# Replacements in a minibinder against an EthD domain

A lysine, with a long hydrocarbon stem and a charged tip, stands out on the surface considered here, where a helical stretch lies alongside a strand rich in hydrophobic side chains. The target is an EthD domain-containing protein from Dothideomycetidae, and the sequence may be just one domain of it.

Target: MAGLTVLYHKGTTLDMDHYLKVHIPLVEKLWGPYGMESAKVYKMDDDAAFCAQATLTWGSLDQIKKALAAPATKEIQDDVKKFADKEPIFIFGETLVSTGQEGAKSKI

Starting 80-residue minibinder: SKEEREKEILEEAEGFVRYYKMLATQPASLKQLEKNLKELEEDKEESLEEAKGSPEVRKIVEKLFDETIEEMKELIRKKQ

This is the structural model for those sequences.
Amino acid sequence: MAGLTVLYHKGTTLDMDHYLKVHIPLVEKLWGPYGMESAKVYKMDDDAAFCAQATLTWGSLDQIKKALAAPATKEIQDDVKKFADKEPIFIFGETLVSTGQEGAKSKI
Amino acid sequence: SKEEREKEILEEAEGFVRYYKMLATQPASLKQLEKNLKELEEDKEESLEEAKGSPEVRKIVEKLFDETIEEMKELIRKKQ
Repeated sequence: MAGLTVLYHKGTTLDMDHYLKVHIPLVEKLWGPYGMESAKVYKMDDDAAFCAQATLTWGSLDQIKKALAAPATKEIQDDVKKFADKEPIFIFGETLVSTGQEGAKSKI
Repeated sequence: SKEEREKEILEEAEGFVRYYKMLATQPASLKQLEKNLKELEEDKEESLEEAKGSPEVRKIVEKLFDETIEEMKELIRKKQ
């Protein structure tokens, strides 16, 4: 498993409606076939070093590499310009441990 | 067909190059840049092997990778 973290610099003007209602569904549509498993978006204090973050879970680092290389990624990158006025940072890493509870799902 | 295979080889090479060019725009330590360069060179060898039956495609693939390798080497030189 692996993770892609996207960090938006302090002071970035973000259109959160576009980000959450347009961009994230686009990312799921275009990167889902490449092994993207989940996405979480966090809003941070505007005074923090980064004002927002996305964390994307993937099956592997190789899947992240293939997704970022895909022609579809150009459409995702172009869409970022529609809701953010500064280019974010992308950070990749192999998952060393994953813990926690799935949501309150049935325990059939 | 040979034409479909050649298109696939070119698209894959372009994808590798797109990936490494994106990495070059991100903050990276010298160690990370050196690792990226090694992986880029390994991907070059793989793409050239896939293109060995198509001399014209092999030339295009080699040029794409070599331009990107030189860019990465320049970034490494600036950090030394």

All structures and binding outcomes here came from computational prediction, and none was measured in the laboratory. Each mutant was built on the best design so far, the incumbent, and compared with it. Replacements always refer to the binder.

## Y20F

Predicted affinity was essentially unchanged by Y20F, and the starting design remained the incumbent. The replacement removed a hydroxyl from the binder's first helix. Neither version could be placed reliably on the target, so the comparison said little about that hydroxyl's value.

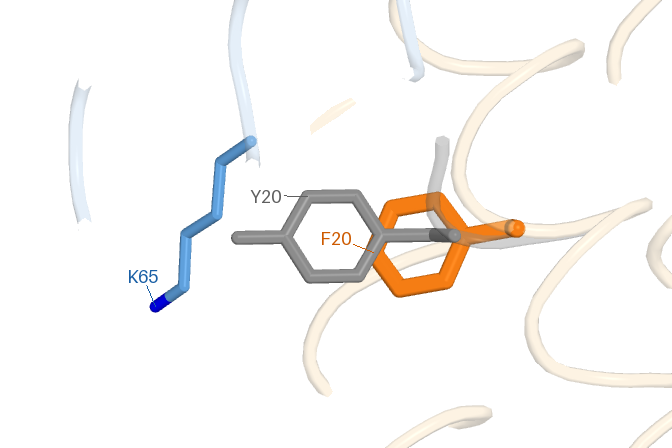
Y20F near target Lys65, with the old side chain gray, the new one orange and target residues blue. In every panel, a dashed line is a polar contact in that particular model; the discussion ignores those that don't recur across predictions.

## F16Y

F16Y was predicted to boost binding greatly and became the incumbent. The binder now settled into a defined position, with Tyr16, in its first helix, resting against the target's Lys65 and Ala69. A hydroxyl may suit a partly exposed ring, but it showed no hydrogen bond to the target, so the contacts left the size of the gain unexplained.

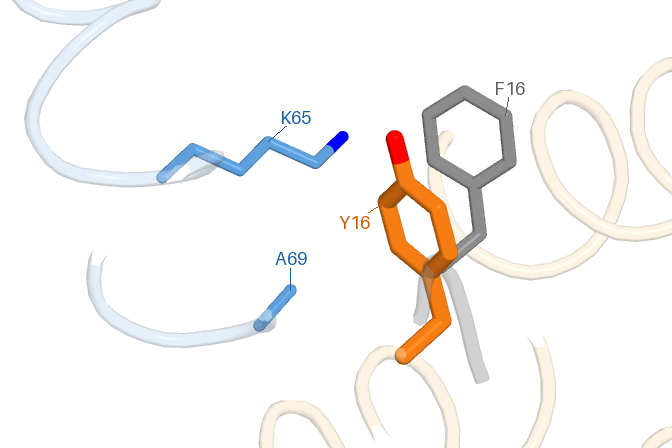
F16Y beside target Lys65 and Ala69.

## S54Y + L64K

With S54Y + L64K, predicted affinity was higher, and both replacements were carried forward. Binder positions 54, in a loop, and 64, in the third helix, had no consistent target contact before or after. Any benefit was presumably indirect and could not be assigned to either one.

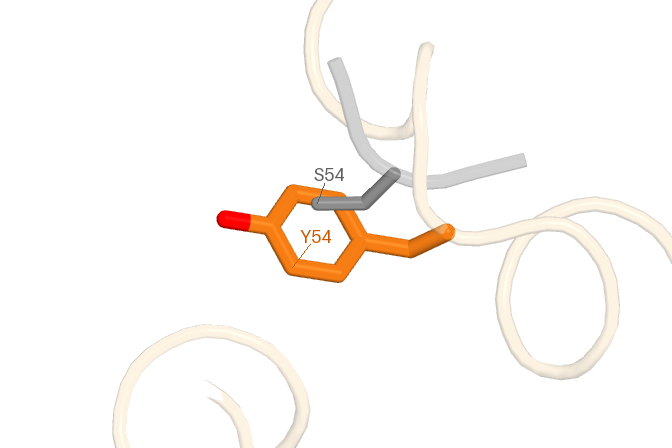
S54Y, with no target residue near enough to draw.

## Y19T

Y19T was predicted to diminish binding sharply and was discarded. Tyr19, in the binder's first helix, had lain across the target's Lys65, Leu68 and Ala69; with threonine, no reliable placement remained. A short, branched side chain probably could not cover that surface.

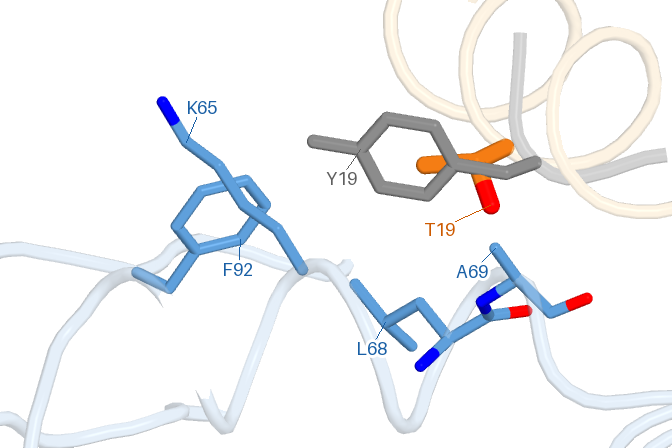
Y19T with target Lys65, Leu68, Ala69 and Phe92.

## Y16W + Q26W

Predicted affinity was much lower for Y16W + Q26W, so the incumbent stood. Trp16 kept the contact with target Ala69 and also reached Lys65. In the loop after the binder's first helix, Gln26 had leaned on target Ile89 and Phe90 and hydrogen-bonded to the Phe90 backbone, whereas Trp26 kept only Ile89. That lost bond was a plausible cause, although the replacements were not separated.

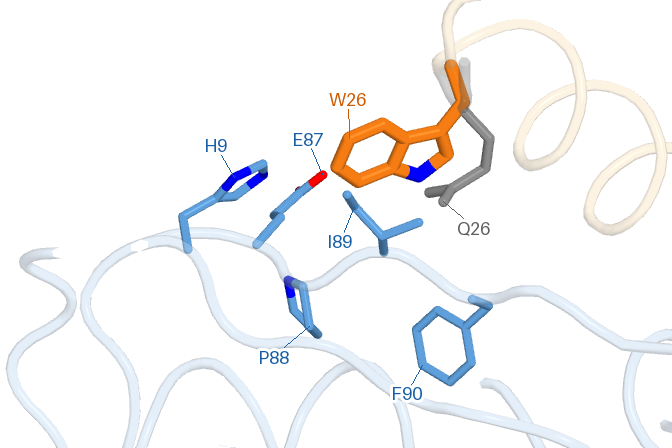
Q26W with target residues including Glu87, Ile89 and Phe90.

## T25S

T25S was predicted to boost binding and joined the incumbent. Thr25, at the end of the binder's first helix, had made no lasting target contact, and serine only grazed the target's Glu87. So faint a contact hardly explained the gain; losing the methyl group may have eased the turn into the loop.

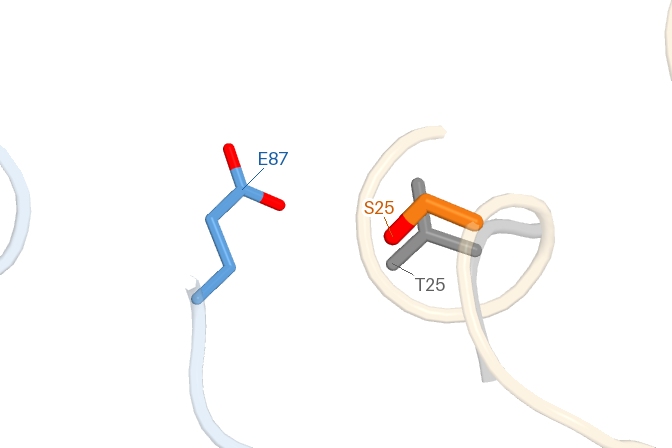
T25S beside target Glu87.

## R18Y + Y20A

The pair R18Y + Y20A gave far lower predicted affinity and was rejected. From the binder's first helix, Arg18 had lain along target Lys74 and Gln77, hydrogen-bonding to Gln77 and the Ala70 backbone, while Tyr20 had hydrogen-bonded to target Lys65. The mutant had no dependable binding mode, and either loss could have been responsible.

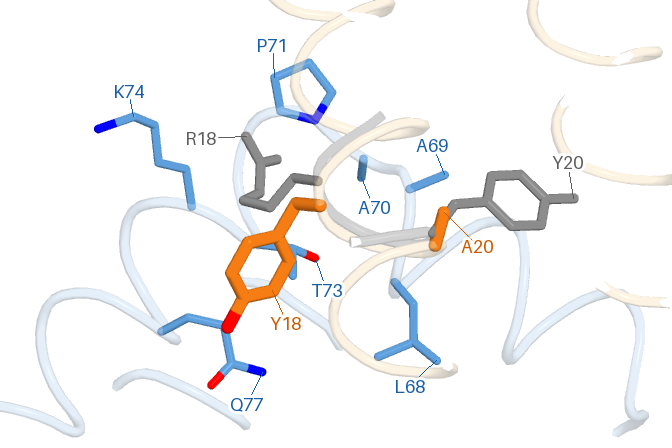
R18Y + Y20A with target residues including Ala70, Lys74 and Gln77.

## E12Q + E39A

E12Q + E39A left predicted affinity about level, and neither replacement was kept. In the binder's first helix, Glu12 had brushed target Ala69 and Pro71, and Gln12 formed a hydrogen bond to the Ala69 backbone. In the second helix, Ala39 gave up the glutamate's salt bridge to target Lys65. Gain and loss may have cancelled, or both may have mattered little.

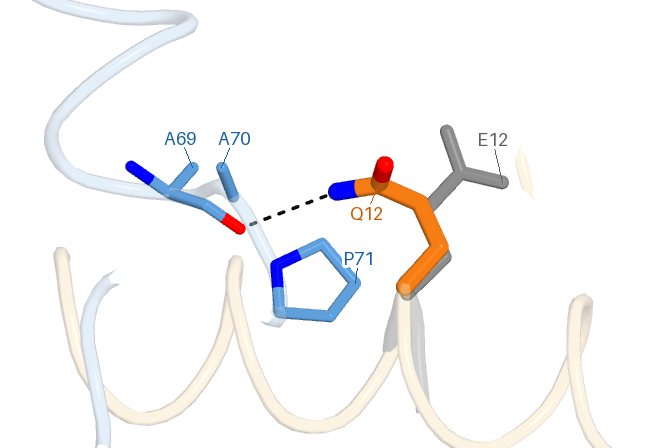
E12Q beside target Ala69, Ala70 and Pro71.

## S25D + Q26M

S25D + Q26M was predicted to diminish binding severely and was set aside. Asp25 lost serine's light touch on target Glu87, perhaps through charge repulsion. Met26 lay against target Phe90, but the backbone hydrogen bond and the Ile89 contact were gone.

Elsewhere, binder Met22 gained target Leu68, while the binder's Tyr16 lost its contact with Ala69, Arg18 its bond to Gln77, and Glu39 its salt bridge to Lys65. The whole interface appeared to have shifted.

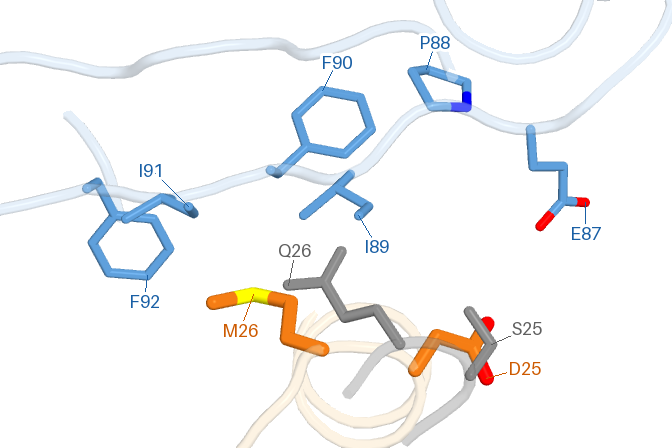
S25D + Q26M with the target segment from Glu87 to Phe92.

## Y16D

Predicted affinity was far lower with Y16D, and tyrosine stayed. The ring that had rested on target Ala69 gave way to a short carboxylate, and the binder no longer docked convincingly. Along with the earlier phenylalanine result, this suggested that neither polarity nor a ring alone sufficed here.

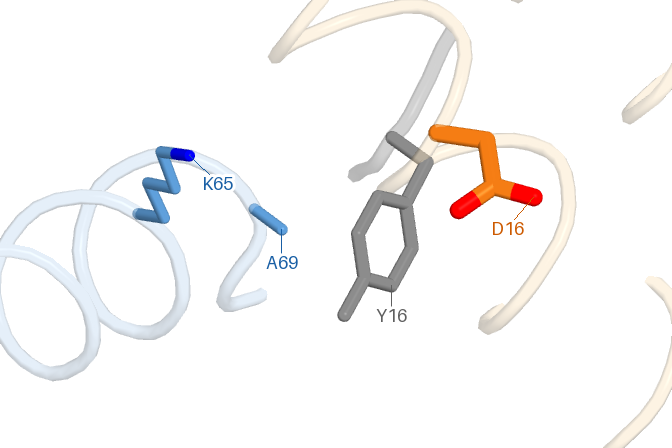
Y16D near target Lys65 and Ala69.

## Y19F + M22F

Y19F + M22F was predicted to diminish binding markedly and was dropped. Binder Tyr19 had covered target Lys65, Leu68, Ala69 and Phe92, while Met22, a helical turn along, had met target Phe90. The mutant's position was undefined. A rigid ring may have fitted worse than flexible methionine, but the missing Tyr19 hydroxyl could also have mattered.

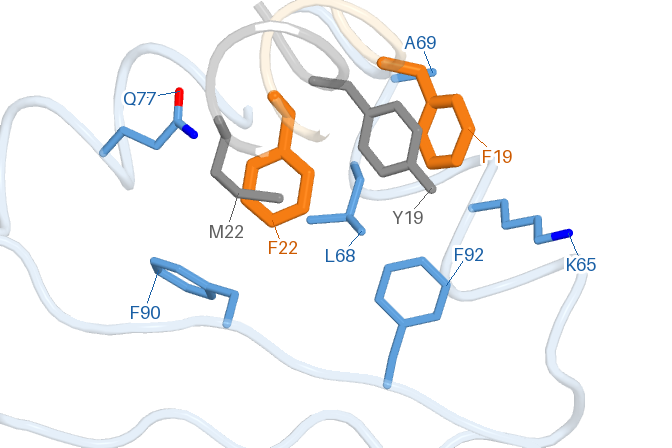
Y19F + M22F with target residues including Leu68, Phe90 and Phe92.

## P27S

For P27S, predicted affinity was much lower, and proline was retained. Binder Pro27 had sat against the target's Ile89, whereas serine held no stable contact. Besides offering a nonpolar surface, proline restricts the backbone, and it may have steadied the loop carrying Gln26.

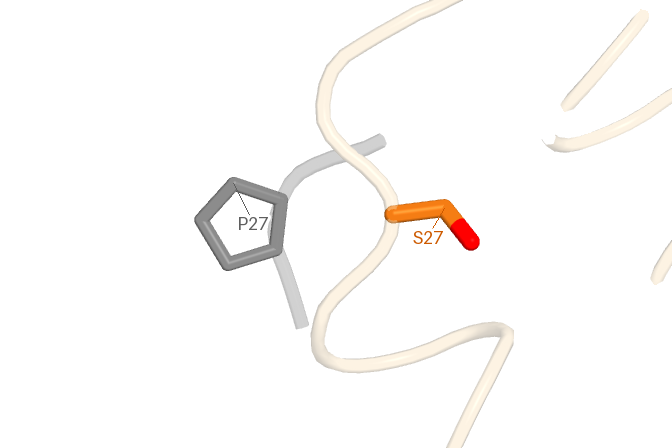
P27S, with the old binder overlaid on the new pose and no target residue close enough to draw.

## M22Y + E39K

M22Y + E39K was predicted to diminish binding steeply, leaving the incumbent in place. Binder Met22 had contacted target Phe90 and Glu39 had paired with target Lys65, but the mutant could not be positioned with confidence. Crowding by tyrosine and repulsion between lysines were both plausible, and the pair did not distinguish them.

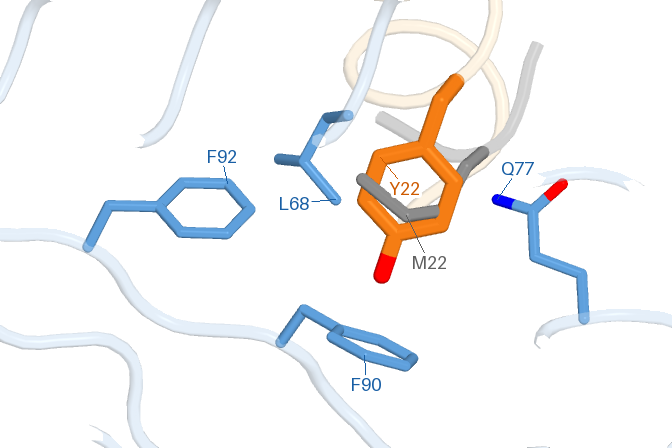
M22Y with target Leu68, Gln77, Phe90 and Phe92.

## R18K

Predicted affinity was far lower after R18K, which was not adopted. Lysine preserved the charge, yet the binder lost its defined placement. Arginine's longer reach and broad guanidinium group were probably needed to bond with both the target's Ala70 backbone and Gln77. The same reasoning would fit the earlier mutant with tyrosine here.

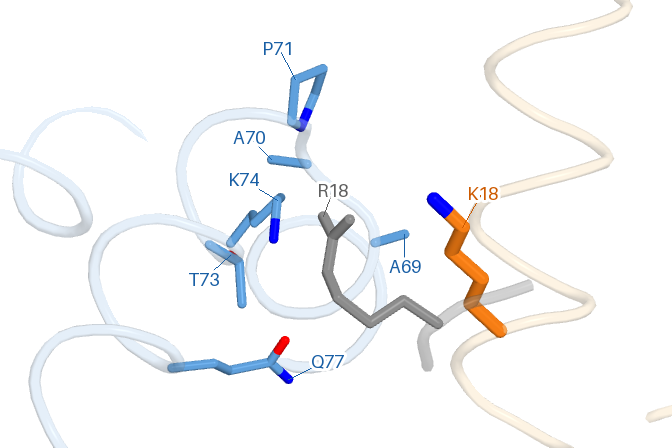
R18K with target residues including Ala70, Lys74 and Gln77.

## M22S

M22S was predicted to diminish binding greatly, so methionine remained. Small, polar serine could hardly replace the nonpolar contact with target Phe90, and no credible complex emerged. The paired aromatic replacements had also fared poorly, suggesting that this position suited a long, flexible hydrophobic chain.

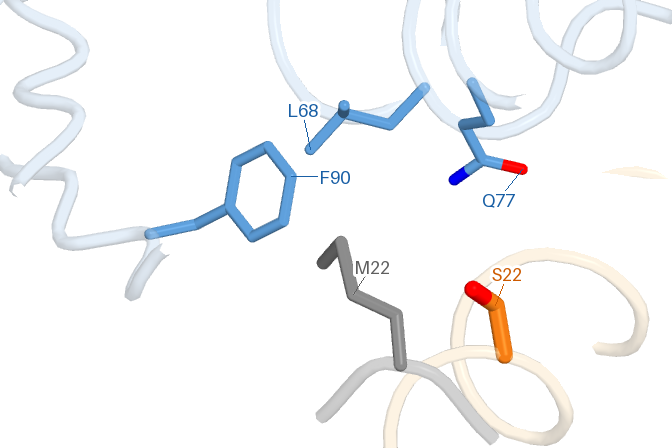
M22S with target Leu68, Gln77 and Phe90.

## Q26E

With Q26E, predicted affinity was much lower, and glutamine was kept. Glu26 still hydrogen-bonded to the target's Phe90 backbone, but its packing moved from Ile89 to Phe90. Binder Tyr16 picked up target Lys65, while binder Glu39 lost its salt bridge to that lysine. The backbone bond alone was evidently insufficient; a charge beside this hydrophobic strand may have been costly.

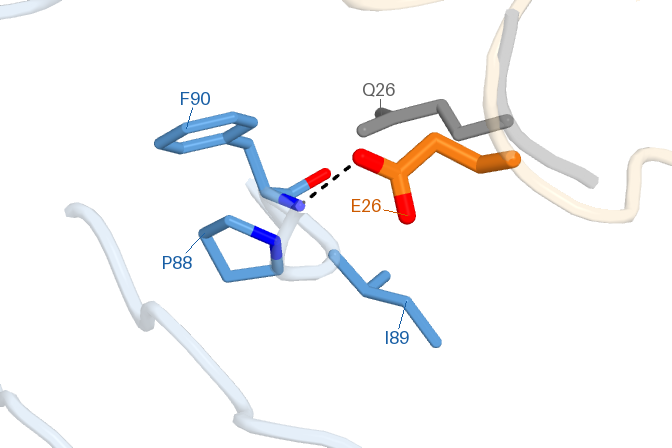
Q26E with target Pro88, Ile89 and Phe90.

## The resulting design

The best design overall carried F16Y + T25S + S54Y + L64K. Its predicted affinity was far higher than that of the start, and its interface was modelled with confidence.

Final sequence: SKEEREKEILEEAEGYVRYYKMLASQPASLKQLEKNLKELEEDKEESLEEAKGYPEVRKIVEKKFDETIEEMKELIRKKQ

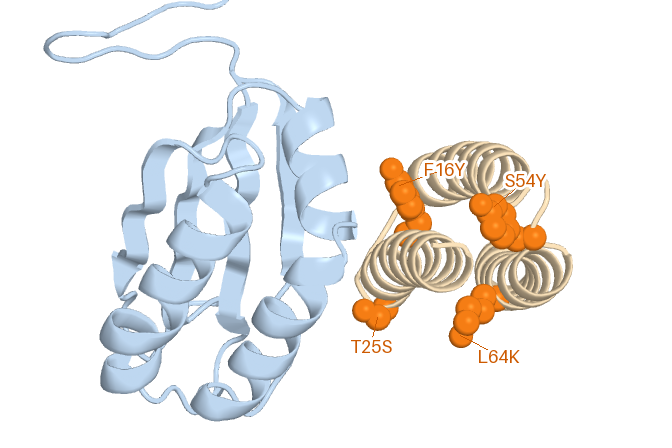
The final complex, with the target pale blue, the binder pale orange and side chains differing from the start as orange spheres.

## What this target wants from a binder

The predictions favored a binder helix presenting Tyr16 to target Ala69, and Tyr19 to the patch formed by Lys65, Leu68, Ala69 and Phe92. They also favored arginine at binder position 18, bonding to target Ala70 and Gln77, and flexible methionine at 22, against Phe90. In the following loop, neutral Gln26 bonded to the Phe90 backbone and joined Pro27 against target Ile89, with serine preferred over threonine just before them.

The binder's Tyr20, Glu39 and Asp43 surrounded target Lys65 with a hydrogen bond and salt bridges, although Glu39 could be removed alongside E12Q with little predicted change. Binder Glu11 and Leu23 touched target Pro71 and Phe92, but like Asp43 were never varied.

The predictions argued against short polar side chains at binder positions 16, 19, 22 and 27, and against even the conservative R18K and Q26E. Aromatics at 22, large hydrophobics at 26, aspartate at 25 and lysine at 39 also looked unfavorable, with less certainty because each was tested only in a pair.